Designing a minibinder against a Paenibacillus 2'-5' RNA ligase family protein

The target, a 2'-5' RNA ligase family protein from Paenibacillus, has the sequence: MAFAIELFFDRANSLKIVHTWSILREQGAGSYLIESGSQPHITLAVFNEVDVNKINSILNRISQEANSFSLYLSSLGTFLTDEGTVFLAPVVTEQLLSIHRMVHELTNEYDEEKWVHYLPGKWVPHCTMTTNHSKEEGIRALDIIKNQFRPIDVIVERIGLVEFRPIKKHSEFALYN

The starting binder is: MTPADEALDALIDLFIAKAQDPEALKKKASDFVKELEAILKASESDPDNPLSPRNRRDLEIAYRYIKSVAEQAEEEAAQ

Predicted complex (target, then binder):
Amino acid sequence: MAFAIELFFDRANSLKIVHTWSILREQGAGSYLIESGSQPHITLAVFNEVDVNKINSILNRISQEANSFSLYLSSLGTFLTDEGTVFLAPVVTEQLLSIHRMVHELTNEYDEEKWVHYLPGKWVPHCTMTTNHSKEEGIRALDIIKNQFRPIDVIVERIGLVEFRPIKKHSEFALYN
Amino acid sequence: MTPADEALDALIDLFIAKAQDPEALKKKASDFVKELEAILKASESDPDNPLSPRNRRDLEIAYRYIKSVAEQAEEEAAQ
């Protein structure tokens, strides 16, 4: 099991993404996100282990200092790994980089627990559309999304801690307005 | 929070739940359009019942999306 610090979007645009996840499942293009109970998100950091209370304290502090902000999910991508996760990619803004940096600076006591792909300088920000799929399912997802999904402007409005496998939400805090 | 804000919050939560089953969302989409219109009307007709700016944006985004789902469902039924 592992722990992730995640950003969440306004609920109206989250609706669009959840609906698309369910269409992907219905059309045989991956089902993990719907079946796991995930919500649309961008992951800022992943840890093998953490003290949940300490992370929640840090996130509460971040939520009082970091503003909610707009983020344009402008393109569709896939990682070139064997899993080949299919994702929406944001335009990378200073606001997104700032909150990512803040998270990593404030969690530096856990640096040895961090997954390398979420570290500053190595991070590819993304909103997953399908994962844990066959190669054929990933190709199908790309086709469906390219034909049916339009770029969206979301508001990043919440930050939280989620544990994986199984999914358990430990916290969620509204960003400052 | 006003009653309009509370009504919109509850309705969007229901949309997200229904969106997990595309046929369920399709079936309810026309009713959801009417419910969003009613919330907007209630907010505009009562100066003590405004939607917050964030919820006004959420309503507009959700309305356009759910209306497109309703229109697509209507087109499919006519085939």

All structures and binding changes here are computed predictions, unconfirmed by measurement.

Q: With the starting design as the baseline, is the binder mutant Tyr65Asp predicted to be an improvement?

A: No, it is a large step backward. Tyr65, on the binder's third helix, lies against target Leu15, Lys16 and His19 and hydrogen-bonds to the histidine. With aspartate there, no reliable bound structure emerges. A short, charged side chain probably cannot stand in for the ring covering this stretch of target helix.

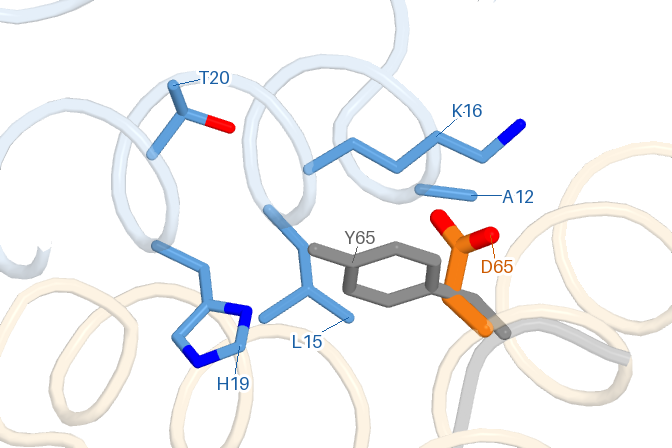
Tyr65Asp laid onto the earlier pose near target Leu15, Lys16 and His19, with the old side chain gray, the new one orange and target residues blue. Throughout, dashed lines are the polar contacts of just the one model drawn; only those that persist from model to model count as bonds in the text.

Q: Is Ile61Lys expected to improve on the baseline?

A: No, predicted binding is far worse. Ile61, also on the third helix, rests on target Ala12. Lysine instead hydrogen-bonds to the backbone of target Asp153. Binder Asp58 loses its own contact with Ala12, while binder Pro22 gains one with target Glu26. The new contacts apparently do not repay uncovering the alanine.

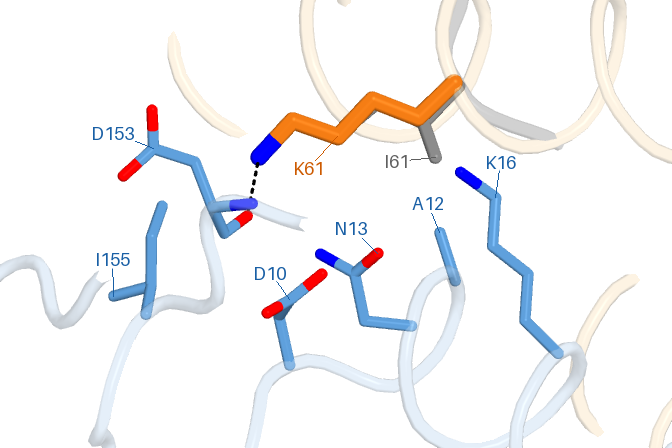
Ile61Lys with target Ala12, Lys16, Asp153 and Ile155.

Q: Does Ile12Leu make the modelled binder stickier?

A: Yes, stickier, and this mutant becomes the baseline. Both side chains reach from the binder's first helix to target Arg11, but now the neighbouring binder Asp13 also presses against that arginine. Leucine branches farther from the backbone and suits helices better, which may help it settle along the nonpolar stem of Arg11.

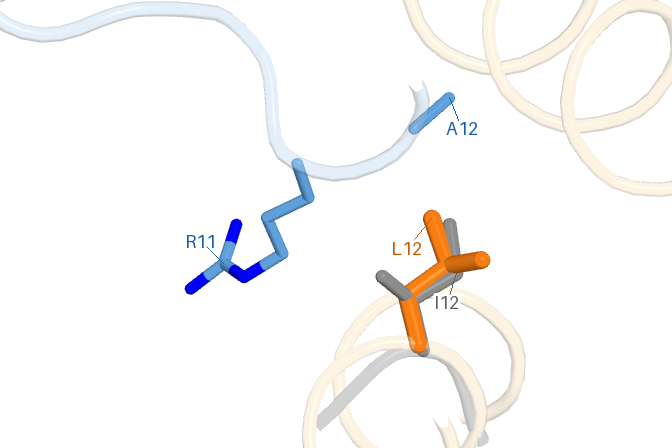
Ile12Leu beside target Arg11 and Ala12.

Q: Is the double mutant Pro22Thr and Arg57Val predicted to bind more strongly?

A: No, it appears to bind far more weakly. Pro22, on the binder's second helix, sits against target Ser22 and Ile23, whereas threonine touches and hydrogen-bonds to target Glu26. On the third helix, Arg57 bonds to the backbone of target Asp153 and leans on target Ile155, but valine finds no lasting partner. Binder Asp9 also stops packing against target Arg11. Either replacement, or both, could be responsible.

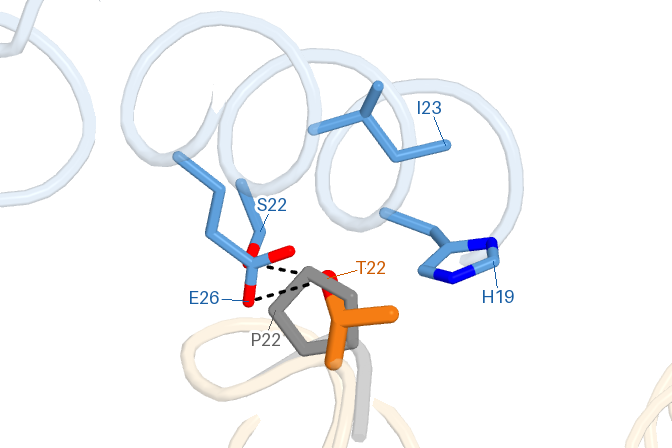
Pro22Thr near target Ser22, Ile23 and Glu26.

Q: What happens to predicted binding with Leu12Val?

A: It decreases, so leucine stays. Valine still touches target Arg11, but binder Asp13 no longer packs against that residue, and binder Ile16 loses target Val18. A shorter side chain branched close to the backbone seems to seat the first helix less snugly.

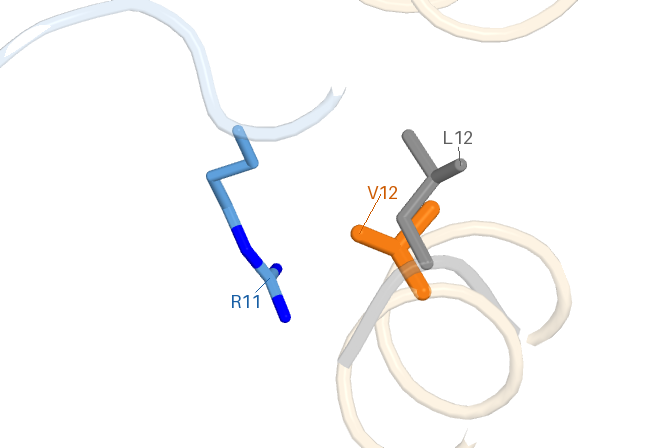
Leu12Val beside target Arg11.

Q: Does Arg54Ile favour or disfavour binding in the model?

A: It disfavours binding. Arg54, on the binder's third helix, forms a salt bridge with Glu157 on a target strand. Isoleucine only grazes Glu157 and target Asn177. At target Arg11, binder Asp9 gains a backbone hydrogen bond while binder Asp13 loses its packing. The missing charge pair is the likeliest cost.

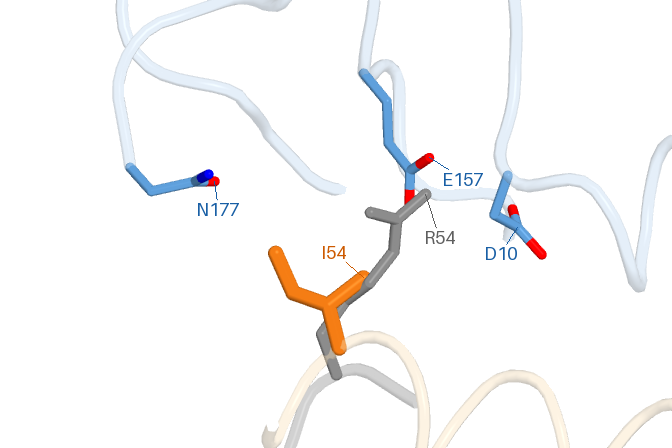
Arg54Ile near target Asp10, Glu157 and Asn177.

Q: Would Leu12Gln be predicted to improve on the baseline?

A: No, it is a major step backward. Glutamine leaves target Arg11 for target Leu15, and the binder shifts. Binder Leu8 now meets both residues, and binder Phe15 reaches target His19. However, binder Asp9 and Asp13 stop packing on Arg11, and the Asp13 salt bridge breaks. A polar amide seems unable to hold the helix where leucine does.

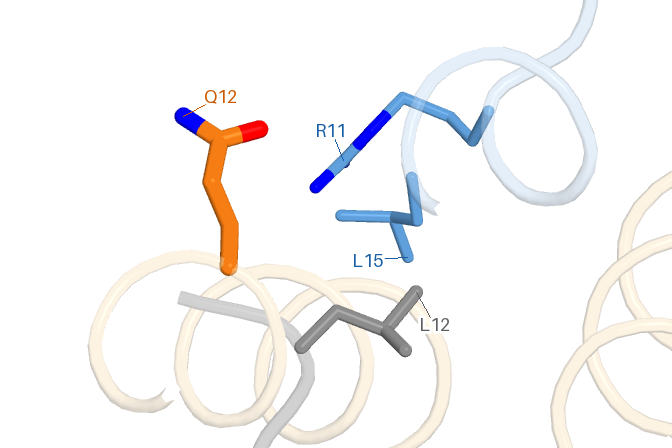
Leu12Gln near target Arg11 and Leu15, with the old binder laid onto the new pose.

Q: Is Asp9Leu an improvement over the baseline for predicted binding?

A: Yes, and it is carried forward alongside Leu12. Asp9, on the binder's first helix, both touches target Arg11 and forms a salt bridge with it. Leucine keeps only the packing. Binder Asp13 already pairs with the arginine's charge, so extra nonpolar cover may be worth more than another carboxylate, which is costly to strip of water.

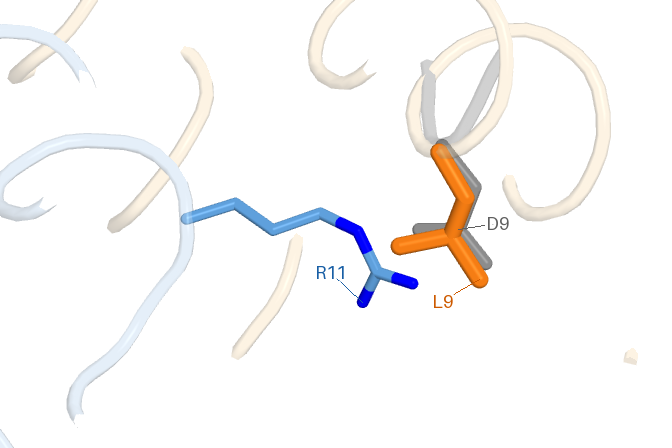
Asp9Leu beside target Arg11.

Q: Do Leu25Ala and Asp58Asn together make the binder stickier in the prediction?

A: No, much less sticky. Leu25, on the binder's second helix, rests on target His19, which alanine hardly reaches. Asp58 touches target Ala12 but lies near the like charge of target Asp10. Asparagine removes that repulsion, yet only brushes target Asp10, Arg11 and Ala12. Both sites lose packing, and their shares of the decline cannot be separated.

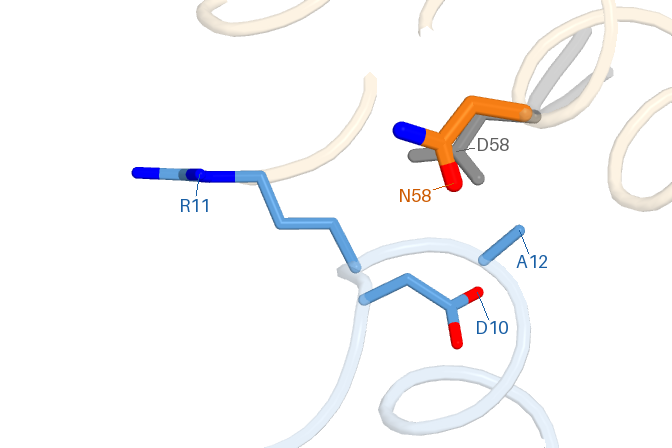
Asp58Asn near target Asp10, Arg11 and Ala12.

Q: Is the Gln20Arg mutant predicted to bind more strongly?

A: No, it appears comparable, and glutamine stays. Gln20, on the binder's first helix, touches target Ile34 and makes a backbone hydrogen bond to target Arg25. Arginine lies against target Val18, Ile34 and Gly37 and bonds to the backbone of target Ser38, without the link to Arg25. The exchange may simply balance out.

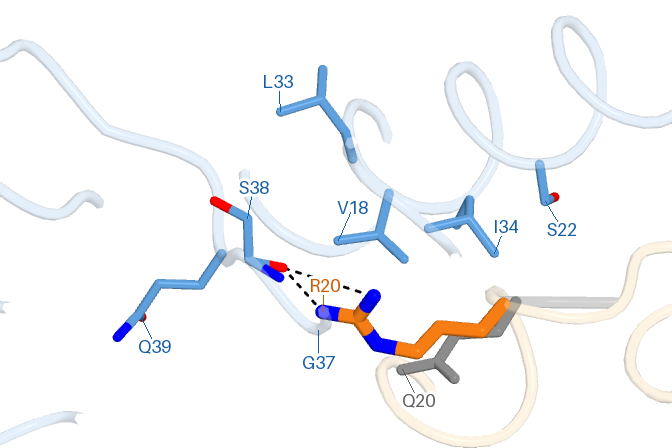
Gln20Arg among target Val18, Ile34, Gly37 and Ser38.

Q: How does predicted binding respond to Ile16Asn?

A: It drops sharply. From the binder's first helix, Ile16 spans target Arg11, Leu15 and Val18. Asparagine keeps only Leu15, adding a hydrogen bond to its backbone. Binder Ala19 picks up Val18, but binder Asp13 loses its packing on Arg11 and binder Pro22 loses target Ile23. This largely nonpolar patch probably needs a hydrocarbon side chain.

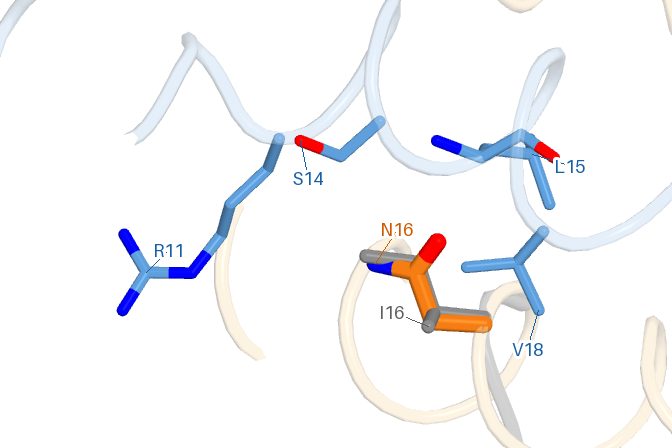
Ile16Asn with target Arg11, Leu15 and Val18.

Q: Is Leu12Arg expected to favour or disfavour binding?

A: It strongly disfavours binding, and the model cannot place this mutant on the target with confidence. Leucine lies against target Arg11, so an arginine here would plausibly exchange a nonpolar contact for repulsion between positive charges.

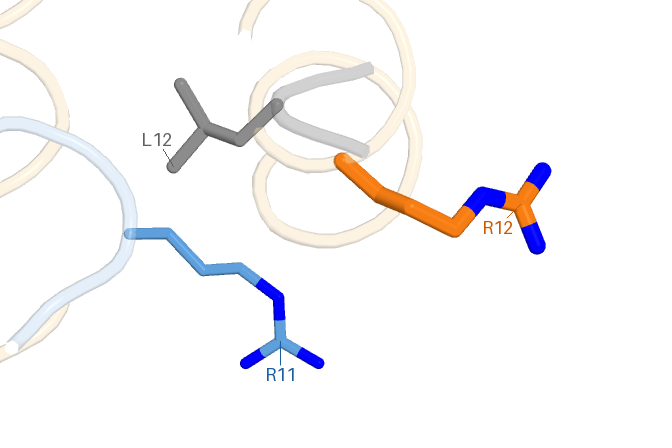
Leu12Arg laid onto the earlier pose beside target Arg11.

Q: Is the combination of Leu12Gln and Pro22Ser predicted to outdo the baseline?

A: No, it falls far behind. Glutamine trades target Arg11 for target Leu15 and Val18, while binder Leu9, Asp13 and Ile16 all lose their packing on Arg11. Serine keeps none of proline's contacts with target Ser22, Ile23 and Glu26. Leu12Gln already fared very poorly alone, so this says little about serine's own effect.

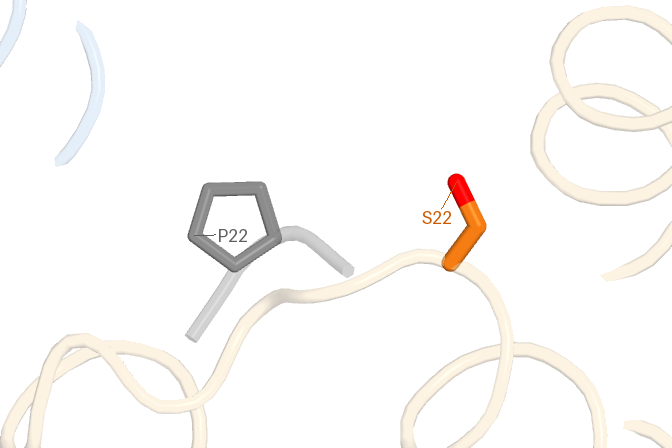
Pro22Ser with the old binder laid onto the new pose and no target residue close enough to draw.

Q: Is the mutant with Leu25Phe and Asp58Gln a predicted improvement?

A: Yes, and both replacements join the baseline. Phenylalanine keeps leucine's contact with target His19 and extends to target Leu15. Glutamine removes the like-charge pairing with target Asp10, instead touching and hydrogen-bonding to it. It also keeps the contact with target Ala12 and bonds to the backbone of target Arg11 and Ala12. Its extra length may supply the reach that asparagine lacked, though neither replacement can be credited alone.

The gain comes even though binder Tyr65 loses Leu15 and binder Arg57 lets go of target Asp153 and Ile155, suggesting that those contacts are dispensable here.

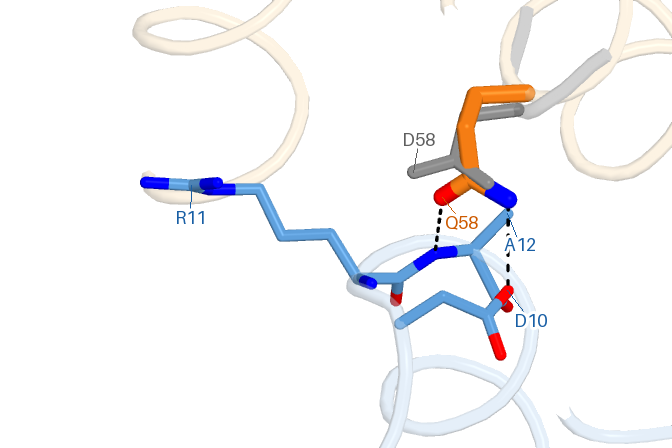
Asp58Gln with target Asp10, Arg11 and Ala12.

Q: Would Tyr65Gln make the modelled binder stickier?

A: No, less sticky. Glutamine touches target Leu15 and Lys16 but gives up tyrosine's packing and hydrogen bond with target His19. Binder Ile61 gains Lys16, while binder Pro22 loses target Ile23 and binder Gln58 loses its hydrogen bond to target Asp10. Taken with the aspartate result, this suggests that the long aromatic side chain matters for engaging His19.

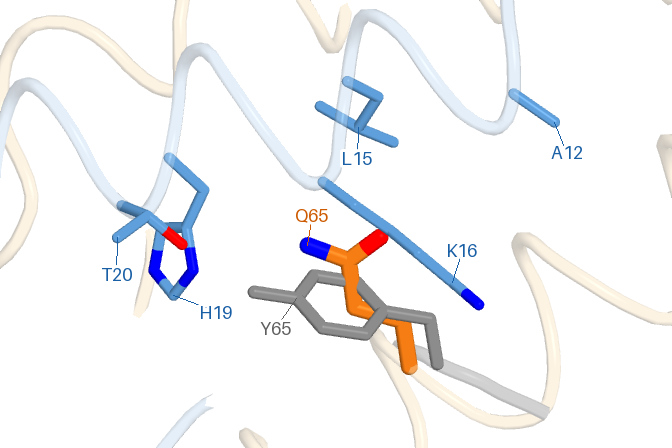
Tyr65Gln near target Leu15, Lys16 and His19.

Q: Are Leu12Phe and Ile61Met together predicted to strengthen binding?

A: No, it appears weaker. Phenylalanine touches target Ala12 as well as leucine's partner, target Arg11, and methionine keeps isoleucine's contact with Ala12. Yet binder Asp13 and Ile16 both stop packing on Arg11. The bulky ring may crowd its neighbours away, although methionine could also contribute.

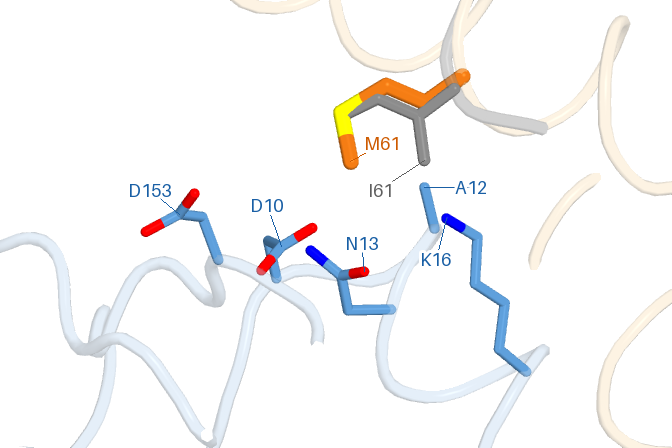
Ile61Met near target Asp10, Ala12 and Lys16.

Q: What happens to predicted binding when Phe15Gln and Phe25Trp are introduced?

A: It falls steeply, and no dependable bound arrangement is found. In the baseline, both binder phenylalanines rest on target Leu15, with Phe25 also meeting target His19. Glutamine on the first helix may remove needed nonpolar surface, tryptophan on the second may be too large, or both.

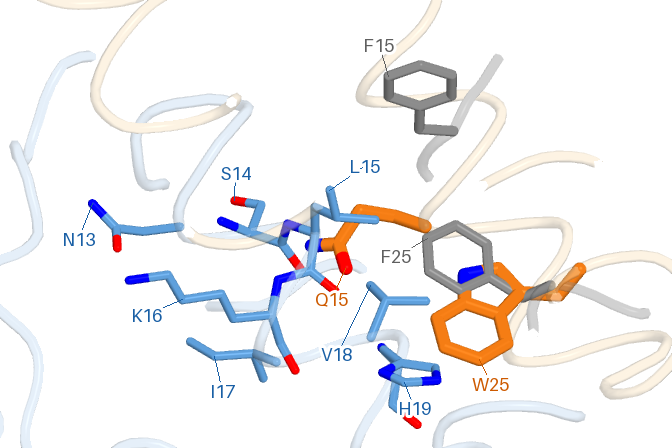
Phe15Gln and Phe25Trp laid onto the earlier pose near target Leu15, Val18 and His19.

Q: Does Pro22Ala favour or disfavour modelled binding?

A: It does neither, so proline stays. Alanine keeps the packing on target Ser22 and Ile23, loses that on target Glu26, and makes backbone hydrogen bonds to Ser22 and Glu26. Binder Glu23 also gains a backbone bond to Glu26, and binder Val69 reaches target His19, but binder Asp21 comes near the like charge of Glu26. These effects may cancel, and the proline ring itself seems unnecessary.

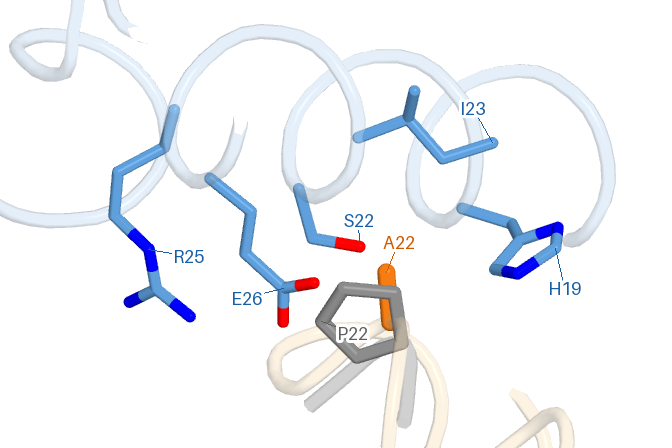
Pro22Ala beside target Ser22, Ile23 and Glu26.

The best design carries Asp9Leu, Ile12Leu, Leu25Phe and Asp58Gln. It is predicted to bind far better than the start, with a confidently modelled interface. Its sequence is: MTPADEALLALLDLFIAKAQDPEAFKKKASDFVKELEAILKASESDPDNPLSPRNRRQLEIAYRYIKSVAEQAEEEAAQ

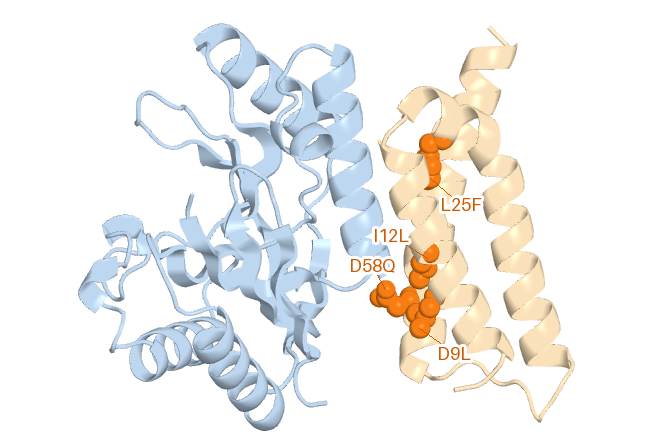
The final complex, with the target pale blue, the binder pale orange and the side chains that differ from the start as orange spheres.

The predictions favour a binder that covers the target helix from Arg11 to Ile23 with well-fitted nonpolar side chains. Around target Arg11, they favour leucines at binder positions 9 and 12, with Asp13 supplying the opposite charge. Binder Ile16 spans target Arg11, Leu15 and Val18, while binder Phe15, Phe25 and Ile66 gather on Leu15. Target His19 is best served by binder Tyr65, accompanied by Phe25, and target Ala12 by a nonpolar residue such as binder Ile61.

Polar groups fit where they have a specific partner: binder Arg54 opposite target Glu157, and binder Gln58 beside target Asp10, though the support for Gln58 is shared with Phe25. Binder position 20 tolerates arginine, and position 22 tolerates alanine. The predictions argue against shrinking binder position 12, removing the charge at 54, or placing the polar or charged replacements tried at 12, 16, 61 and 65, even when they offer a new hydrogen bond.